The target is a NUDIX hydrolase from Halobacteriales, or possibly one domain of it. The binding site runs from the loops near its N-terminus across several strands and the loops beside them, and the binder is a 65-residue miniprotein with two helices. All structures and binding outcomes here are computed predictions, and none has been measured in an assay.

Target sequence: MTVLSAEFCPRCGESLGSTRFEGRKRRHCETCDEIVFQQPMPAAGVAVVDGRGVLLVRRTGPPHADSWAIPAGVMEHDERPAATAVRELEEETSVAASTEDLTLFDTWQHERPNEGICSVTVGYAIQRSDATGEPAAGSDAGDVRFWRLGEERSGDELRPGERSRMQRAIEAVER

Starting binder sequence: MSRSEKYEKYYEEYEKKYKAFSKMFDEVFSQNKDDDQNDKSYELLYKIWGDMKKQLEKLEEKLKQ

Backbone model:
Amino acid sequence: MTVLSAEFCPRCGESLGSTRFEGRKRRHCETCDEIVFQQPMPAAGVAVVDGRGVLLVRRTGPPHADSWAIPAGVMEHDERPAATAVRELEEETSVAASTEDLTLFDTWQHERPNEGICSVTVGYAIQRSDATGEPAAGSDAGDVRFWRLGEERSGDELRPGERSRMQRAIEAVER
Amino acid sequence: MSRSEKYEKYYEEYEKKYKAFSKMFDEVFSQNKDDDQNDKSYELLYKIWGDMKKQLEKLEEKLKQ
Repeated sequence: MTVLSAEFCPRCGESLGSTRFEGRKRRHCETCDEIVFQQPMPAAGVAVVDGRGVLLVRRTGPPHADSWAIPAGVMEHDERPAATAVRELEEETSVAASTEDLTLFDTWQHERPNEGICSVTVGYAIQRSDATGEPAAGSDAGDVRFWRLGEERSGDELRPGERSRMQRAIEAVER
Repeated sequence: MSRSEKYEKYYEEYEKKYKAFSKMFDEVFSQNKDDDQNDKSYELLYKIWGDMKKQLEKLEEKLKQ
């Protein structure tokens, strides 16, 4: 799914113009005199759980480049979220899973100041024993490894909120 | 591309995103749980889905003109 630039006002339906807002070019409705932000991207991901560990990938791009996160990606218009989650898991980590083995455990959003919600992600969890393949970083990820919840390493950083999501994923698969 | 063609393409791409969020909403709703986490997720998705539905209806109305 491609990022859709705002071209028409969601309030009145008229074509949008552009203006500068906080040093950036933004879409603007002349009729309503409002800044129009892009709609959020729908995403899905899978936390593969092994005891107190969760399989994470090192992000290669913004936001939060070089931080570690649950593998996830943007949904295609014709995908269910579970299908997206499994596809992105395999693409990023080489680990394969069946959608039938997933447990939905969370939904989260990423926001940026003055831009609103940039993405909404549905998170699934799965036991490592229900997944197959040896973890290896795919072309879209910088690195992959199991990250144990109680073990922190100097110089390595989790994406904001990721520790809490890891905790919930571990709890979800133990139920 | 004419303004009419640009508008139709924008509507079609917006509809695709709306369909993806609808699938996400259905997934979360089909989880028949008493968990407070599910209630918060439902509220978030319901708001996003509703806002997009209103815009899609406006875009469709203008498309017919």

Every swap is made in the binder. Each design is built from and compared with the working design, the best so far, which at first is the starting binder.

What does Lys6Tyr/Asp26Glu/Gln55Arg do to binding?

Prediction: Affinity is predicted to decrease. Lys6, on the first helix, only grazes the target's Phe8, whereas Tyr6 lies against target Leu4, Ala6, Glu7 and Phe8 and hydrogen-bonds to the nearby backbone. However, the binder's Tyr7 and Tyr10 both lose that Phe8, so the new ring may displace its neighbours. On the second helix, Arg55 trades target Pro10 for Phe37, while position 26 has no lasting contact either way.

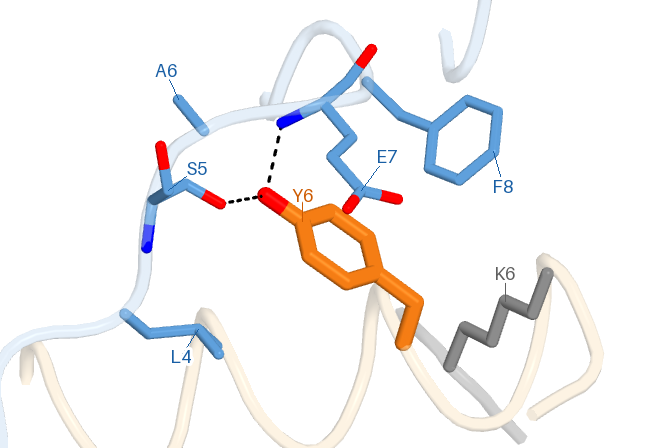
Lys6Tyr beside target Leu4, Ser5, Ala6, Glu7 and Phe8, with the old side chain gray, the new one orange and target residues blue. Throughout, dashed lines are the polar contacts of just the one model drawn; only those that persist from model to model count as bonds in the text.

How does Lys23Phe/Met24Ile/Lys62Leu compare with the working design?

Prediction: Predicted binding is much weaker, and the model cannot place the binder with confidence. In the working design, Lys23 lies along target Asp78, Glu79 and Arg80, and Lys62 meets target Cys12 and Gly13. Met24 reaches into a hydrophobic patch formed by the target's Pro42, Ala43, Met75, Val120 and Val122. A shorter, branched isoleucine may fill this patch poorly, though any of the swaps could be responsible.

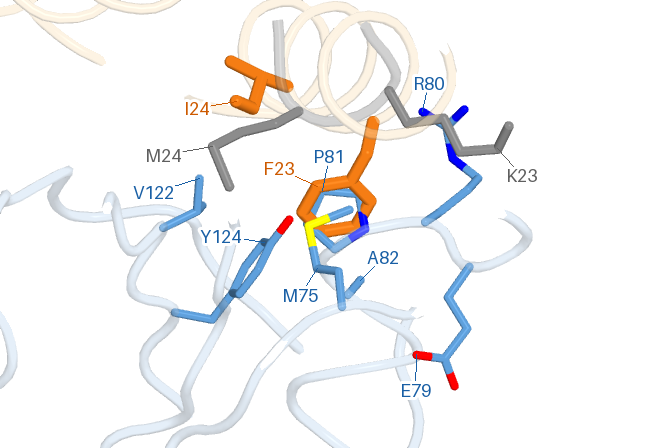
Lys23Phe and Met24Ile, laid onto the earlier design's pose, near target Met75, Glu79, Arg80, Pro81, Val122 and Tyr124.

What follows from Lys17Pro/Glu27Asp/Ile48Met?

Prediction: A large predicted loss, with no reliable binding arrangement. Lys17 hydrogen-bonds to the backbone of target Gln39, and proline would remove that bond and probably distort the first helix. Glu27 forms a salt bridge with target Arg80 and a hydrogen bond with target Tyr124, which the shorter aspartate may struggle to reach. Ile48Met also alters the side chain resting on target Pro40.

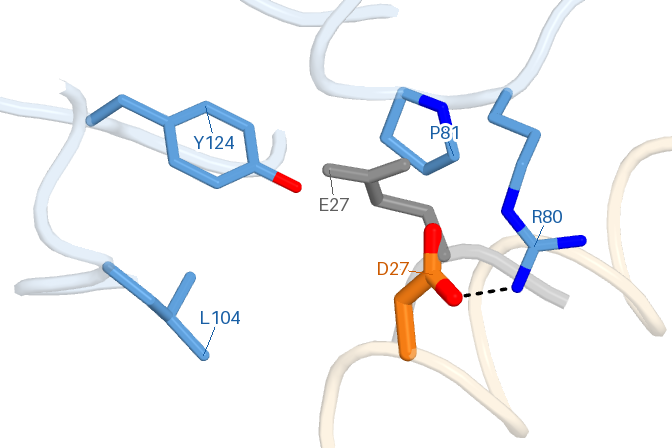
Glu27Asp near target Arg80, Pro81, Leu104 and Tyr124.

Does Arg3Lys/Lys17Leu/Leu59Glu help or hurt?

Prediction: It is expected to hurt considerably. Leu17 sits against target Leu4, Met41 and Pro42, but gives up the lysine's contacts with target Met1 and Gln39, including the backbone hydrogen bond. Lys3 gains a salt bridge to target Glu14, and Glu59 only brushes target Pro10 and Arg11. The binder's Tyr7 and Tyr10 again lose target Phe8, suggesting that the new contacts do not make up for the old.

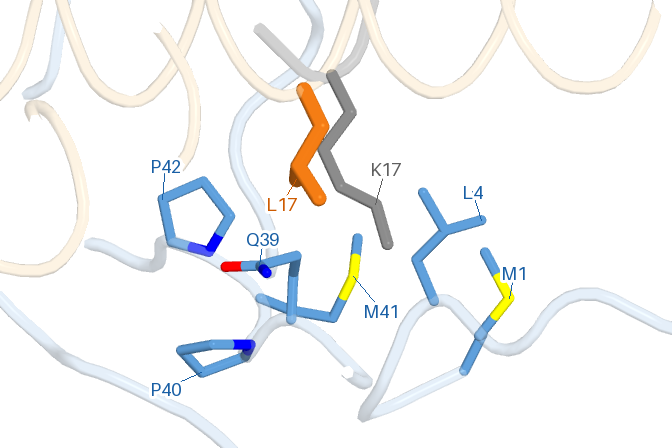
Lys17Leu among target Met1, Leu4, Gln39, Pro40, Met41 and Pro42.

How does the binder fare with Lys16Ser/Ile48Tyr/Gln55Leu?

Prediction: It is predicted to bind far worse, and its position becomes uncertain. Lys16, Ile48 and Gln55 originally touch the target's His77, Pro40 and Pro10, respectively. Serine may be too short to reach the histidine, and tyrosine too bulky for the space at 48, but neither idea can be checked without a dependable structure.

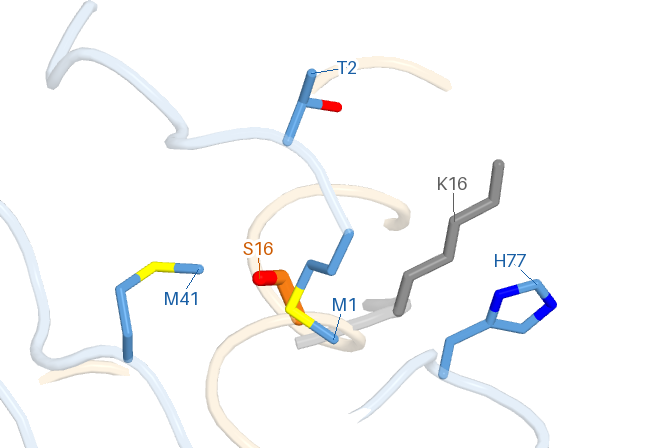
Lys16Ser, laid onto the earlier design's pose, near target Met1, Thr2, Met41 and His77.

What is the effect of Tyr10Gly/Gln55Ile/Lys62Tyr?

Prediction: Predicted affinity decreases sharply, and no convincing complex emerges. Tyr10 covers target Leu4, Ala6, Glu7 and Phe8. Glycine removes that whole ring and tends to destabilize helices, making it a plausible cause. The other swaps change the second helix where it meets target Pro10, Cys12 and Gly13, and may also contribute.

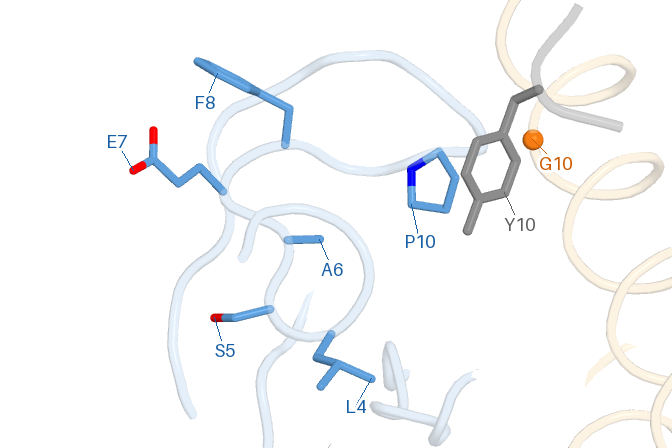
Tyr10Gly beside target Leu4, Ser5, Ala6, Glu7, Phe8 and Pro10.

Where does Tyr7Phe/Lys17Gln/Phe21Ile leave the interface?

Prediction: Predicted binding is weaker. Phe21 spans target Pro40, Met41, Pro42 and Val120, while the smaller Ile21 keeps only Pro42. Gln17 makes just glancing contact with target Gln39 to Met41 and lacks the lysine's backbone hydrogen bond. Phe7 loses its hold on target Phe8 in this design. Thinner packing in the middle of the first helix is a likely explanation.

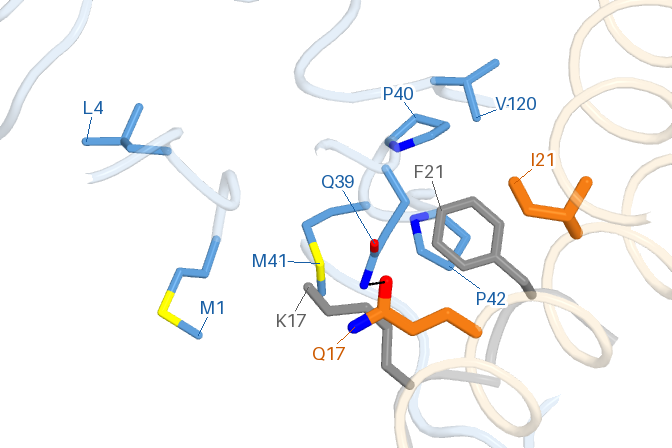
Lys17Gln and Phe21Ile near target Met1, Leu4, Gln39 to Pro42 and Val120.

What happens with Tyr7Ala/Val28Asn/Met52Asn?

Prediction: The swaps are expected to hurt badly, leaving the binder's placement unresolved. Alanine removes the ring that meets target Phe8. Val28 lightly touches target Leu104, Thr107 and Val122, and Met52 skims target Gln39. Those contacts seem too light to explain much, although polar asparagines could also weaken the binder's own fold.

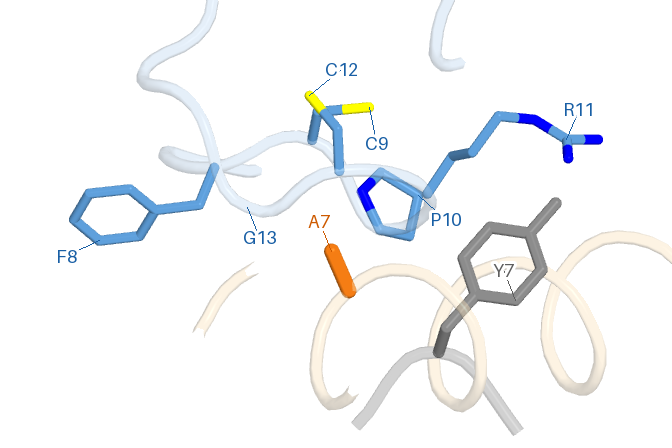
Tyr7Ala beside the target stretch from Phe8 to Gly13.

How does Tyr14Met/Phe21Leu/Glu27Val change predicted affinity?

Prediction: It decreases steeply, and the modelled complex cannot be trusted. Tyr14 normally contacts target Leu4 and Gln39, and Phe21 covers the patch around target Pro42. Both become narrower, nonaromatic side chains. Valine at 27 can form neither the salt bridge to target Arg80 nor the hydrogen bond to target Tyr124, so packing and polar pairing may suffer together.

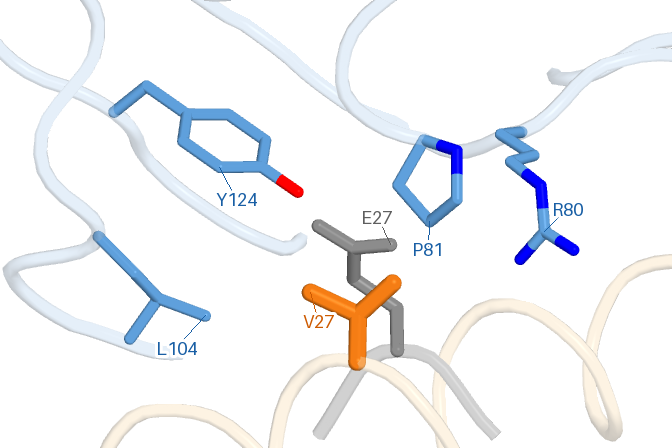
Glu27Val near target Arg80, Pro81, Leu104 and Tyr124.

Is Tyr7Phe/Lys16Thr/Gln55Arg a gain or a loss?

Prediction: A predicted loss. Each swapped position keeps its target partner: Phe7 stays on Phe8 and adds Gly13, Thr16 stays on His77, and Arg55 stays on Pro10. Elsewhere, the binder's Lys23 loses target Asp78 and Glu79 and its Met24 loses target Ala43, while other contacts form. These mixed changes do not clearly explain the result.

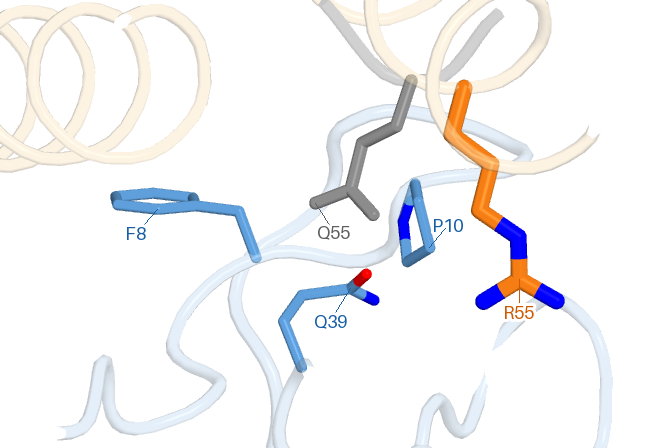
Gln55Arg near target Phe8, Pro10 and Gln39.

What does the model make of Tyr7Met/Glu27Tyr/Leu44Ser?

Prediction: The binder is predicted to bind much worse, with no credible docking position. Tyrosine at 27 lacks the charge that pairs with target Arg80. Serine at 44 removes most of a hydrophobic side chain resting on target Gln109 and Val120, and methionine at 7 replaces the ring against target Phe8. Their separate costs are unknown.

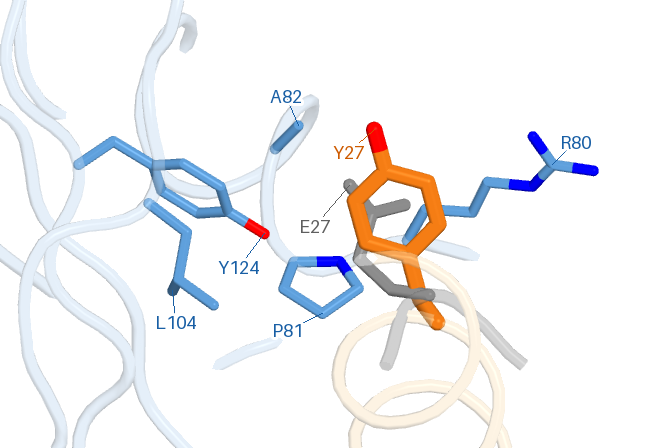
Glu27Tyr near target Arg80, Pro81, Ala82, Leu104 and Tyr124.

What comes of Tyr10Leu/Lys16Tyr/Met24Val?

Prediction: Another heavy predicted loss, again without a well-defined complex. Leucine offers less surface than Tyr10 to the target's N-terminal loop, and Tyr16 puts a ring where lysine meets target His77. Valine, like isoleucine earlier, is shorter than Met24 and branches near the backbone. Both results fit a need for reach toward target Met75 and Val122, though neither isolates it.

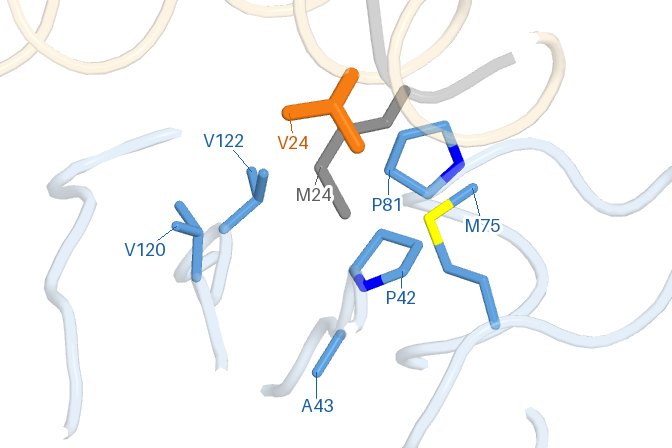
Met24Val among target Pro42, Ala43, Met75, Pro81, Val120 and Val122.

How does Ala20Leu/Val28Ile/Gln55Arg perform?

Prediction: Predicted binding is far weaker, and the model settles on no firm arrangement. Even with its tiny side chain, Ala20 touches target Pro42 and Met75, so leucine may not fit. Ile28 adds a little bulk near target Leu104. Arg55, replacing the glutamine on target Pro10, appears in earlier designs that retain a defined complex, which casts more suspicion on the other swaps.

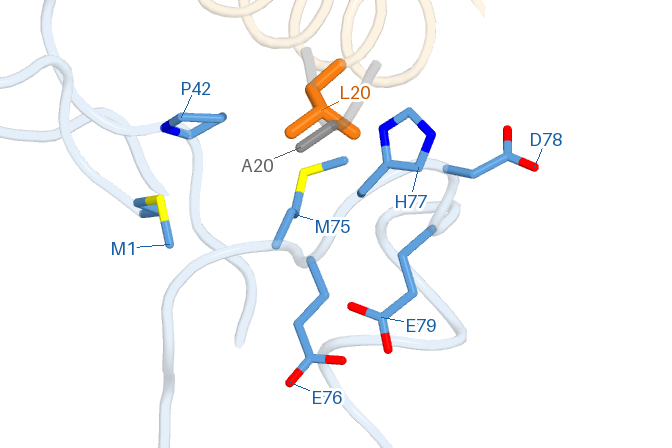
Ala20Leu near target Met1, Pro42 and Met75 to Glu79.

What does Tyr7Phe/Lys23Tyr/Asn38Phe do to the complex?

Prediction: Predicted affinity increases. Asn38, on the second helix, has no lasting target contact, whereas Phe38 lies on the strand carrying target Leu104, Phe105 and Asp106. Tyr23 keeps the lysine's contacts with target Asp78, Glu79 and Arg80, and Phe7 stays on target Phe8, though the binder's Met24 loses target Ala43. Added hydrophobic coverage may explain the gain, but no swap is tested alone. All three carry forward into the new working design.

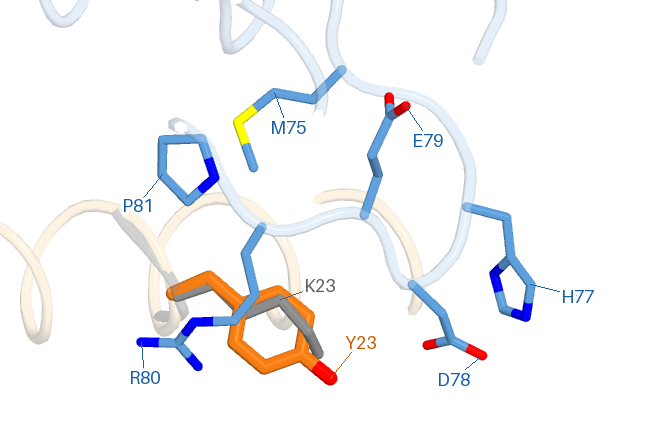
Lys23Tyr beside target Met75 and His77 to Pro81.

How does Phe7Tyr/Lys16Trp/Lys17Ile compare with this working design?

Prediction: It is expected to hurt greatly. Trp16 keeps target His77 and adds a hydrogen bond to its backbone. Ile17, however, only grazes target Pro40, losing the lysine's contact with target Met1 and its backbone hydrogen bonds to target Gln39 and Pro40. The binder shifts, Tyr7 comes off target Phe8, and Tyr10 loses target Leu4 and Ala6. The grip on the N-terminal loop appears to loosen, and the working design stands.

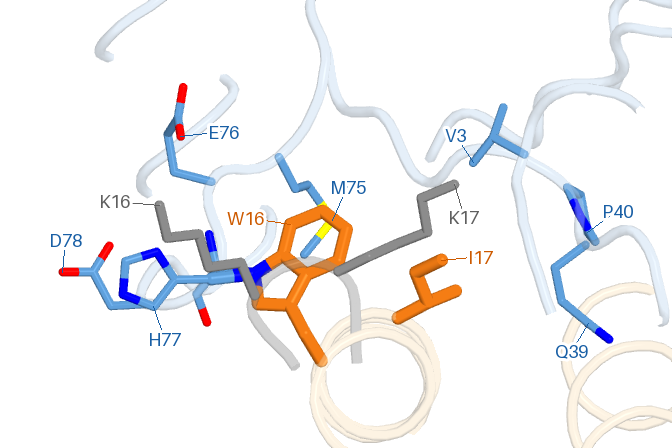
Lys17Ile and Lys16Trp near target Val3, Gln39, Pro40 and Met75 to Asp78.

What is the result of Lys17Tyr/Asn32Met/Lys58Ser?

Prediction: The binder is predicted to bind better. Tyr17 keeps target Met1 and Gln39, adds Leu4, Met41 and Pro42, and replaces the lysine's hydrogen bonds with new ones to the target backbone at Thr2 and Leu4. In the binder's loop, Asn32 just brushes target Leu104, while Met32 extends across Leu104, Phe105 and Asp106. Ser58 turns a faint contact with target Arg11 into a hydrogen bond to its backbone. Some contacts are lost, including that of the binder's Phe21 with target Met41. Any of the swaps could contribute to the gain, and all are kept.

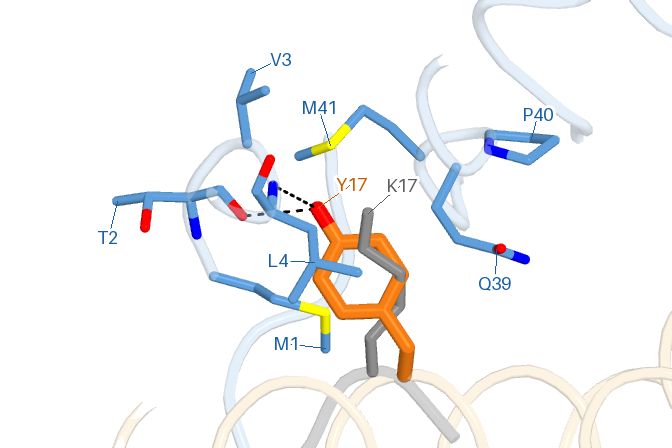
Lys17Tyr near target Met1 to Leu4 and Gln39 to Met41.

The best design overall carries Tyr7Phe/Lys17Tyr/Lys23Tyr/Asn32Met/Asn38Phe/Lys58Ser. It is predicted to bind better than the starting binder, with a confidently modelled interface.

Final binder sequence: MSRSEKFEKYYEEYEKYYKAFSYMFDEVFSQMKDDDQFDKSYELLYKIWGDMKKQLESLEEKLKQ

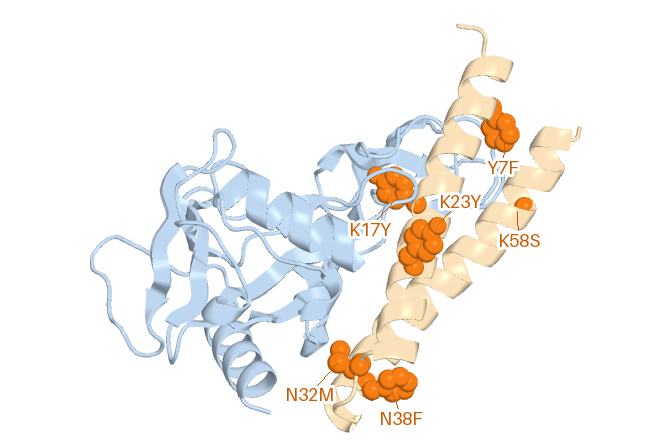
The whole final complex, with the target pale blue, the binder pale orange and side chains that differ from the start shown as orange spheres.

What does this target want from a binder? Because the swaps come in groups, preferences at single positions are inferences. The predictions favor aromatic side chains at binder positions 7, 10 and 14, facing target Leu4, Phe8 and Pro10. Position 17 seems to need a long side chain that both packs and hydrogen-bonds to the target backbone, as tyrosine and lysine do. Against the hydrophobic patch of target Pro42, Met75, Val120 and Val122, the favored set is a small Ala20, an aromatic Phe21 and a long, flexible Met24.

Around that centre, the predictions favor Tyr23 along target Asp78 to Pro81, Glu27 beside target Tyr124, and Ser58 against the backbone of target Arg11. The strand at target Leu104 to Asp106 appears to welcome a hydrophobic partner, supplied in the final model by Met32, with Phe38 no longer making steady contact. The predictions argue against proline or glycine within the first helix, bulk at 20, smaller side chains at 10, 21, 24 and 27, and added contacts that pull the binder's rings away from target Phe8.